Student: The target is a DNA methyltransferase from Bacillales: MDEELRESILGALEQVIDPELGIDIVNLGLVYDLDLDDSGKCTVTMTLTAMGCPLAGVIVDQVQTALRDLPEVKETEVNIVWNPPWSKDRLSRYAKIALGIS

The starting binder is a nanobody: ELQLVESGGGLVQAGGSLTVSCAASGRTFRYKAVGWSRQAPGKERELVAGIPNGFSTEYADSVKGRFTISRDNAKNTLYLQMNSLKPEDTAMYYCAAAKGGRLLLLELDGYHYWGQGTQVTVSG

Folding the sequences together gives this model.
């Protein structure tokens, strides 16, 4: 996957807002990996800020919806993982400031 | 590969108005935060306006109320409308784009794609 396409996928994923924190999943550091195979299947490997989040299904649906606008993406699979566990160290500088974390 | 080309610079009298434009290549423009910076002779480059991949524009205090940033994603074009121009606005104006669409809009180190610049000269 070329860098420009990776940037487009990440940019589209910035539309997916964590409803508890109000920050997009990219700036929260929730997206661990992106893969796009030759058939146009995009696999988004990501985590959530807490195990057992009741809104996981909403976030997965929003990821799939966000990537429909990209013609290179024919199908989206969301792979939720818990290892490595998410921590505040994964926040972008933008997200840290927005959340008031120094 | 994203390329940025500025145009519309020129000479204008103090108090006048000017619009500069930035044409972007490729299909990724709409996902990116974009901004305008300027560099006057002997000064460091500074961001004067930024617009994310959404709606929340930011402006440097030195231009707030006088400059308006806007974008047209269908045309891959970024604009800066400059009103009430002052001699201290004289600078080379650069279009910039980030890799992502949500960041600290007035910080230079968030921008990775840069144009070659267009000169704005304010006389009087």
């Amino acid at each position: 996957m070329d860098e420009e396409l990776r940037e487009s996928i990440l940019g589209a994923l910035e539309q997916v807002i964590d409803p508890e924190l109000g920050i997009d999943i990219v700036n929260l550091g929730l997206v661990y990996d992106l893969d796009l195979d030759d058939s146009g299947k995009c696999t988004v490997t990501m985590t959530l800020t807490a195990m057992g989040c009741p809104l996981a299904g909403v976030i997965v649906d929003q990821v799939q919806t966000a990537l429909r606008d990209l013609p290179e993406v024919k199908e989206t699979e969301v792979n939720i993982v818990w290892n490595p566990p998410w921590s505040k160290d994964r926040l972008s500088r933008y997200a840290k400031i927005a959340l008031g974390i120094s | 590969e994203l390329q940025l080309v500025e145009s519309g610079g020129g000479l204008v009298q103090a108090g006048g108005s000017l619009t500069v434009s930035c044409a972007a290549s490729g299909r990724t423009f709409r996902y990116k935060a974009v901004g305008w910076s300027r560099q006057a002779p002997g000064k460091e480059r500074e961001l004067v306006a930024g617009i994310p991949n959404g709606f929340s524009t930011e402006y440097a205090d030195s231009v707030k109320g006088r400059f308006t940033i806007s974008r047209d994603n269908a045309k891959n074009t970024l604009y800066l409308q400059m009103n009430s121009l002052k001699p201290e606005d004289t600078a080379m104006y650069y279009c910039a784009a980030a890799k992502g669409g949500r960041l600290l809009l007035l910080e230079l180190d968030g921008y990775h794609y840069w144009g070659q610049g267009t000169q704005v000269t304010v006389s009087g």

Where do they meet?

Tutor: The site is largely helical and includes the target's acidic E4, E7 and E14 and a patch formed by R93, Y94 and I97. Numbering is sequential along each chain, with no antibody scheme. All structures and binding outcomes here are computed, not measured. Each variant is compared with its parent sequence, the best so far, and replaces it only by scoring above it.

Student: What does G101S do in CDR3?

Tutor: G101 hydrogen-bonds through its backbone to target E14. The variant scores far below the parent sequence and has no reliable placement on the target. Perhaps this position needs glycine's small size or backbone freedom.

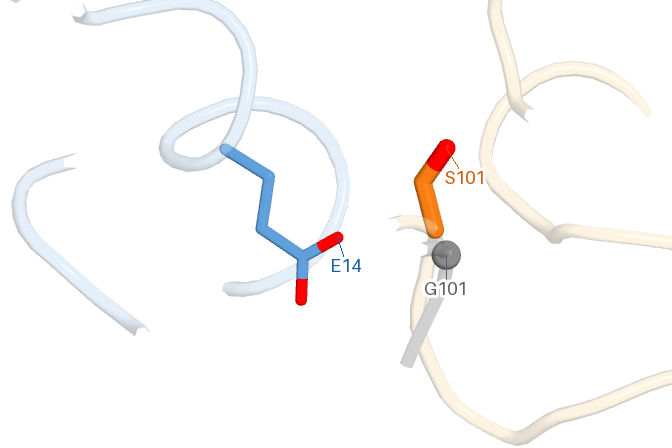
G101S near target E14, with old side chains gray, new ones orange and target residues blue. Each close-up shows one of several predicted models, with close polar atoms joined by dashes; some don't hold up in repeat predictions, and the text doesn't count them.

Student: And Y113V, in the same loop?

Tutor: Y113 hydrogen-bonds to target E7. Predicted affinity decreases, and the binding geometry becomes uncertain. Valine has no hydroxyl, so it presumably cannot replace that bond.

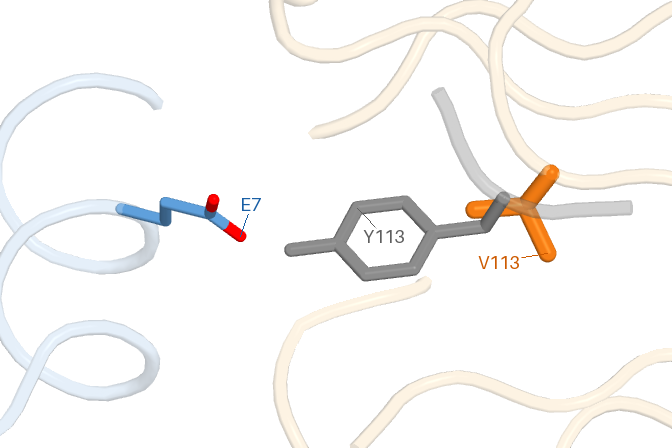
Y113V beside target E7.

Student: What about E107L?

Tutor: E107, in CDR3, forms a salt bridge with target R93. This variant comes out behind in the prediction. Leucine only grazes R93, and binder N53 loses its hydrogen bond to target E14. Binder D109 picks up a bridge to R93, apparently without making up the loss.

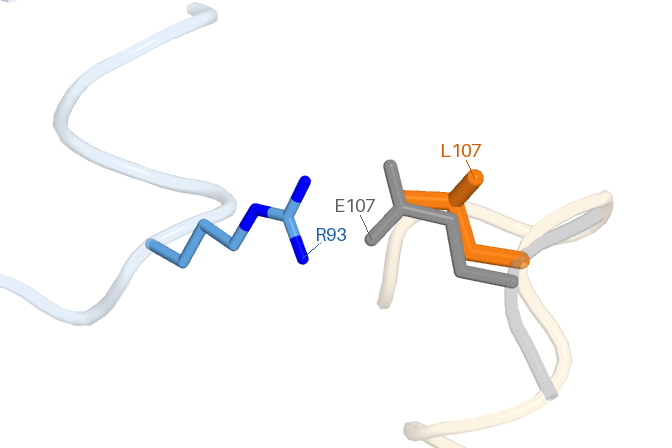
E107L beside target R93.

Student: How does T28S fare in CDR1?

Tutor: T28 rests against target E4. The variant scores far above the parent sequence and takes its place. Serine keeps that contact and adds hydrogen bonds to E4 through both backbone and side chain. Removing threonine's methyl group may let the loop settle into a better bonding position.

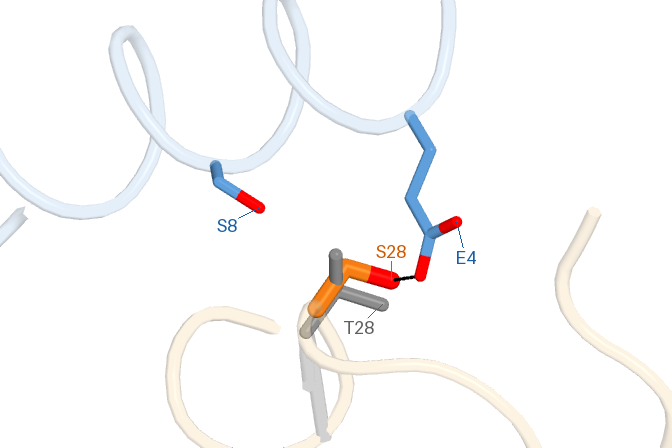
T28S with target E4 and S8.

Student: What happens with K99H?

Tutor: K99, in CDR3, lies against target E7. Predicted affinity decreases sharply, and no dependable pose emerges. Histidine is shorter and mostly uncharged, which probably suits this acidic neighbor poorly.

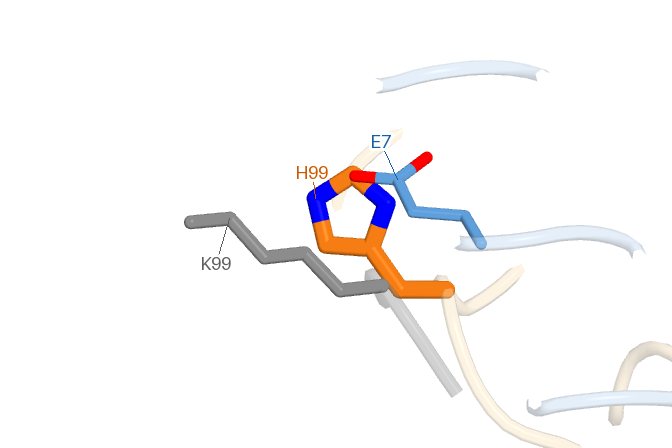
K99H beside target E7.

Student: And R27K?

Tutor: R27, in CDR1, makes salt bridges with target D2 and E72 and a backbone hydrogen bond to target E4. The variant is expected to be a much weaker binder, with an unresolved placement. Lysine keeps the charge, so arginine's broad guanidinium group may be needed to engage both acids.

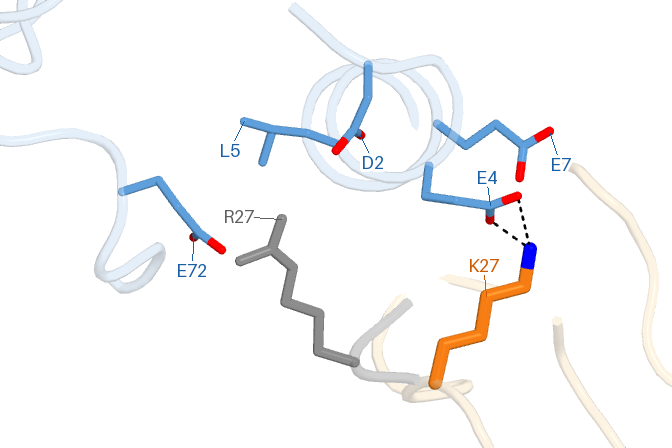
R27K with target D2, E4, L5, E7 and E72.

Student: What does P52S do in CDR2?

Tutor: P52 has no lasting contact with the target. The variant comes out ahead in the prediction, so P52S joins T28S in the parent sequence. Serine makes no lasting contact either, so the contacts don't explain the gain.

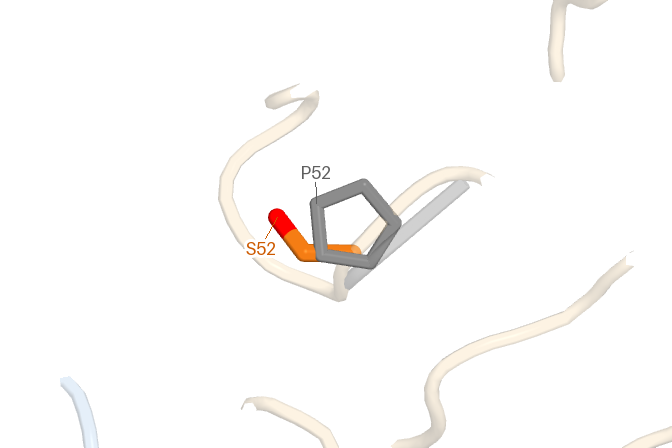
P52S, with no target residue close enough to draw.

Student: How about G101Y?

Tutor: G101 still offers its backbone to target E14. Tyrosine is far inferior by the score and leaves the complex poorly defined. Since small serine also fares badly, the loop may tolerate little besides glycine here.

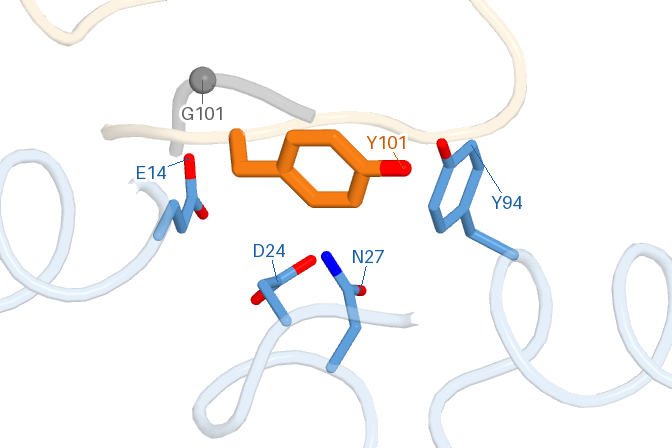
G101Y laid onto the parent sequence's pose, with target E14, D24, N27 and Y94.

Student: And K32S, in CDR1?

Tutor: K32 forms a salt bridge with target E7. The variant falls far behind in the prediction and cannot be placed with confidence. Short, neutral serine cannot supply that charge pairing, which is the likely cost.

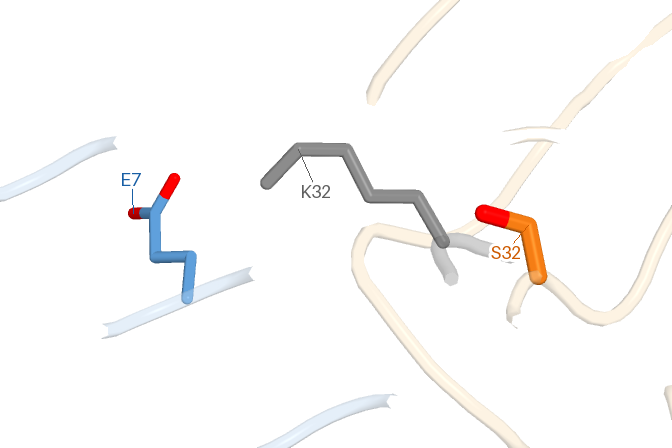
K32S beside target E7.

Student: What comes of L103S?

Tutor: L103, in CDR3, only brushes target Y94. Predicted affinity decreases greatly. Serine brushes Y94 too, but binder N53 loses its hydrogen bonds to target G11 and E14. Binder R102 stops leaning on E14 and gains a salt bridge with target D24. Leucine may therefore help hold neighboring loops in shape.

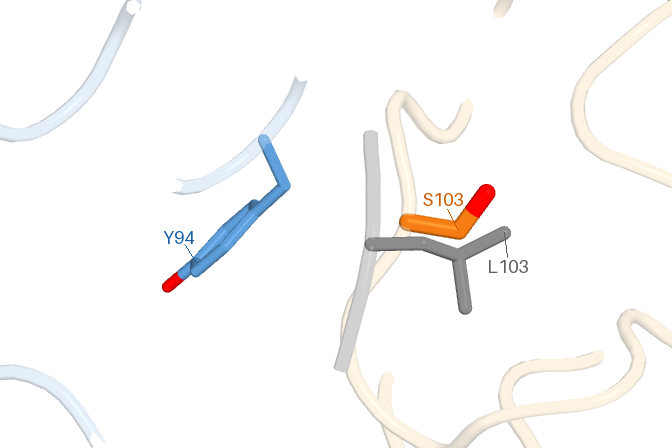
L103S beside target Y94.

Student: What does Y113V do in the current parent sequence?

Tutor: Here Y113 both hydrogen-bonds to target E7 and presses against it. The variant scores far below its parent sequence. Valine makes no sustained target contact, probably because it is too short to reach.

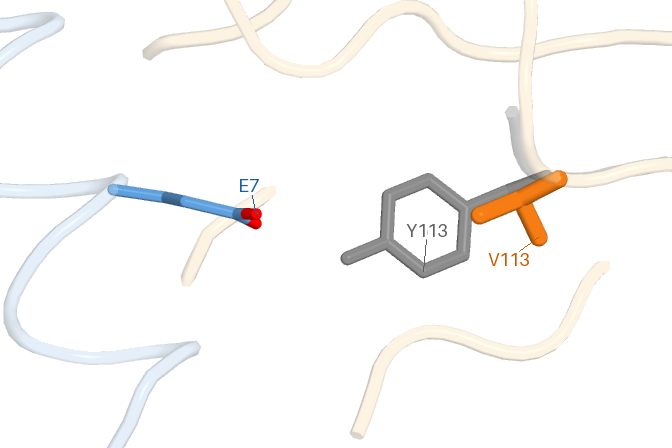
Y113V with target E7.

Student: And L104I?

Tutor: L104, in CDR3, nestles against target R93, Y94 and I97. Predicted affinity is essentially unchanged, so leucine stays. Isoleucine touches the same residues, and binder E1 gains a backbone hydrogen bond to target E4. The patch seems to accept either hydrophobic shape.

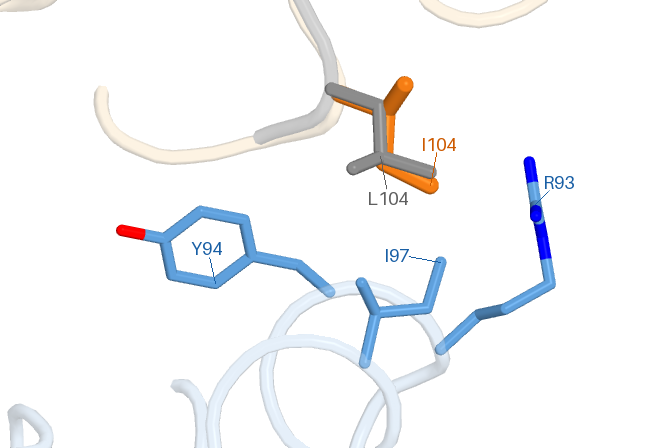
L104I with target R93, Y94 and I97.

Student: How does E107L fare in this background?

Tutor: E107 still pairs with target R93. The variant is expected to be a much weaker binder, and its pose is uncertain. As before, removing a negative charge beside that arginine is the likely problem.

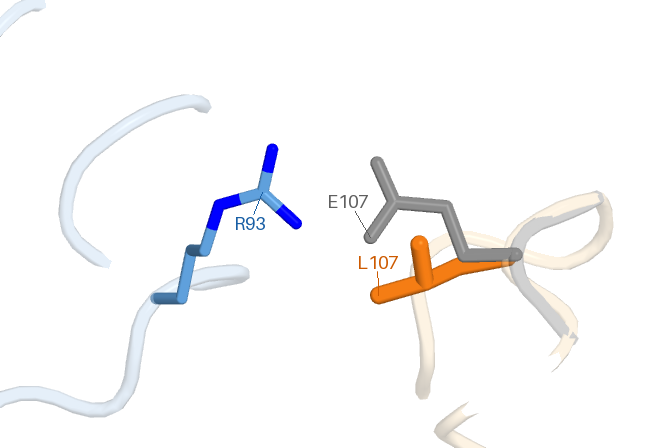
E107L laid onto the parent sequence's pose, with target R93.

Student: What about R102L?

Tutor: R102, in CDR3, makes backbone hydrogen bonds to target E14 and N27 and lies against target E14 and Y94. Leucine is inferior by the score. It keeps all those contacts and also touches target D24, so the contacts alone give no explanation. Arginine's charge may suit these acidic surroundings better.

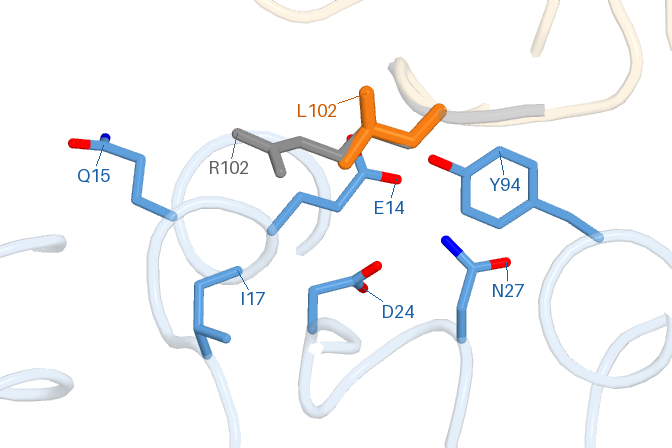
R102L with target E14, Q15, I17, D24, N27 and Y94.

Student: And G110E?

Tutor: G110, in CDR3, has no persistent target contact. Predicted affinity increases, and G110E enters the parent sequence. The new glutamate forms a salt bridge with target R93, as does binder D109, while binder E107 gives up its own. This rearranged group of acids may hold the arginine more effectively.

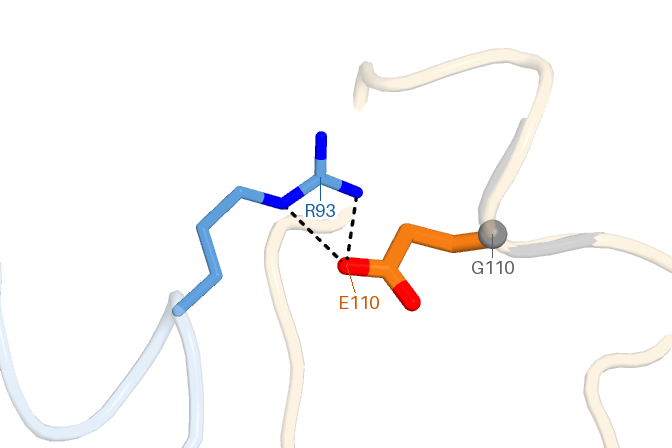
G110E beside target R93.

Student: What does Y31N do in CDR1?

Tutor: Y31 lies across target S8, G11, A12 and L70. The variant comes out far behind in the prediction. Asparagine hydrogen-bonds to S8 and still touches G11, but leaves A12 and L70, and binder S28 loses its hold on target E4. The new polar bonds apparently cannot replace the ring's broad coverage.

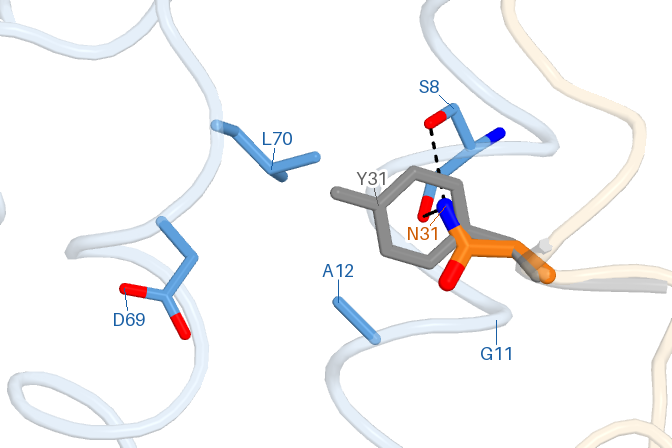
Y31N with target S8, G11, A12, D69 and L70.

Student: How about S28D?

Tutor: S28 touches target E4 and hydrogen-bonds to it. The variant scores below the parent sequence. Aspartate makes those contacts with target S8 instead, while binder L2 gains a backbone hydrogen bond to E4. Repulsion between like charges may turn the aspartate away from E4.

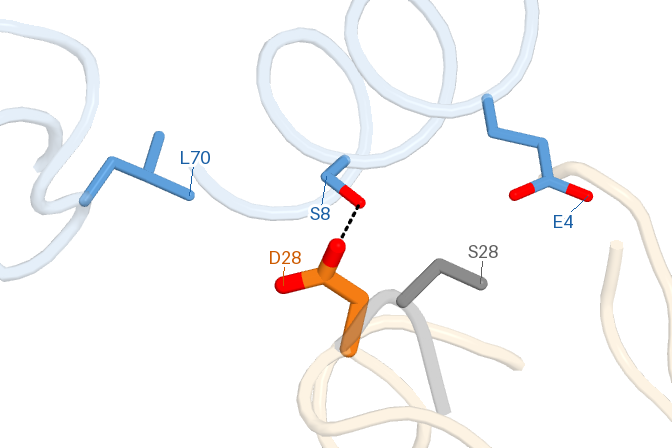
S28D with target E4, S8 and L70.

Student: And K99R?

Tutor: K99 still sits against target E7. The prediction is about level, so lysine remains. Arginine keeps the contact and adds a salt bridge to E7, with no clear benefit. Taken with K99H, this suggests that a long, positive side chain is what matters.

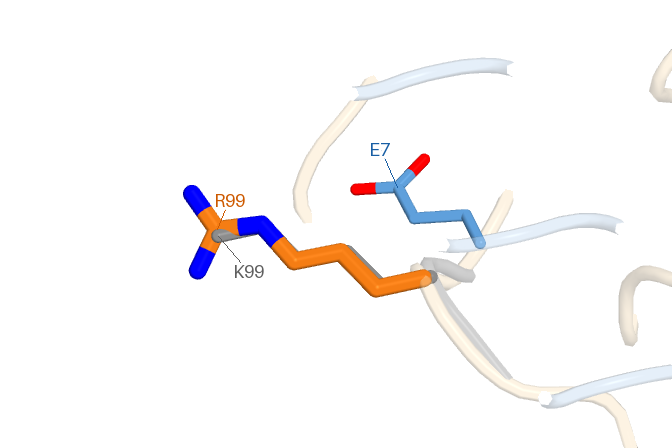
K99R beside target E7.

Student: What happens with R102Y?

Tutor: R102 leans on target E14, and its backbone hydrogen-bonds to target E14 and N27. Predicted affinity decreases. Tyrosine touches target E14 and Y94 and keeps the N27 bond, but both it and binder N53 lack the hydrogen bonds to E14. As with leucine, added packing seems a poor trade for positive charge.

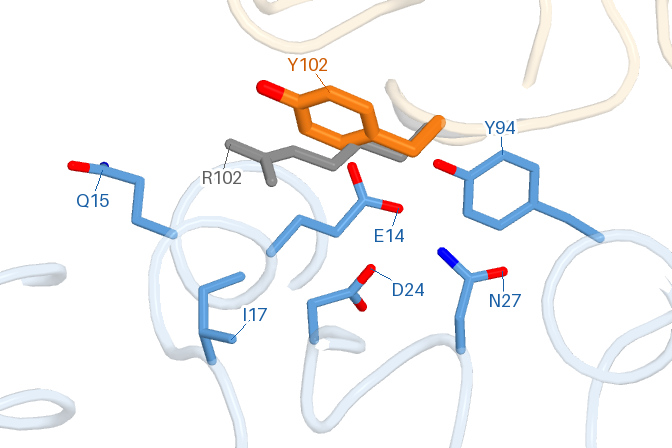
R102Y with target E14, Q15, I17, D24, N27 and Y94.

Student: Which sequence ranks highest overall?

Tutor: The one carrying T28S, P52S and G110E, which scores far above the start and has a confidently predicted interface: ELQLVESGGGLVQAGGSLTVSCAASGRSFRYKAVGWSRQAPGKERELVAGISNGFSTEYADSVKGRFTISRDNAKNTLYLQMNSLKPEDTAMYYCAAAKGGRLLLLELDEYHYWGQGTQVTVSG

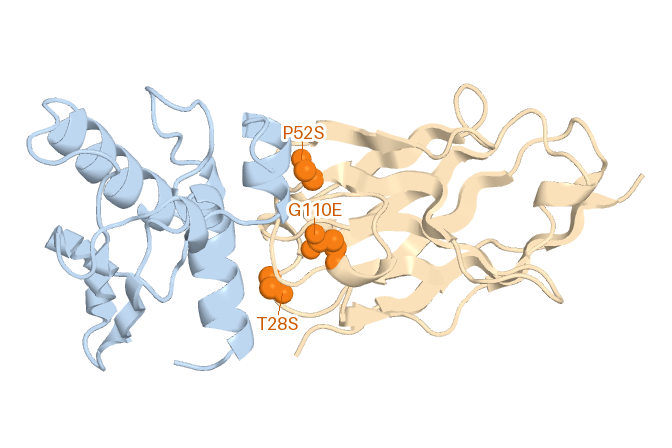
The final complex, with the target pale blue, the binder pale orange and side chains that differ from the start as orange spheres.

Student: So what does this target want from a binder?

Tutor: Along the target's acidic surface, the predictions favor positive or hydrogen-bonding partners. Binder R27 faces target E72, and a small serine at 28 bonds to target E4. Binder K32, Y113 and lysine or arginine at 99 surround target E7. Target E14 takes hydrogen bonds from binder N53 and the backbones of G101 and R102.

Elsewhere they favor the binder's aromatic Y31 over target S8, G11, A12 and L70, leucine or isoleucine at 104 against the target's Y94 patch, and CDR3 acids, including E110, near target R93. Binder S52 and L103 are preferred despite little direct contact, possibly for loop shape.

The predictions argue against adding a side chain at binder position 101, placing an acid at 28, removing the charge at 32 or 102, or shrinking the tyrosines at 31 and 113. Even keeping the charge is not always enough, since lysine scores far below arginine at 27.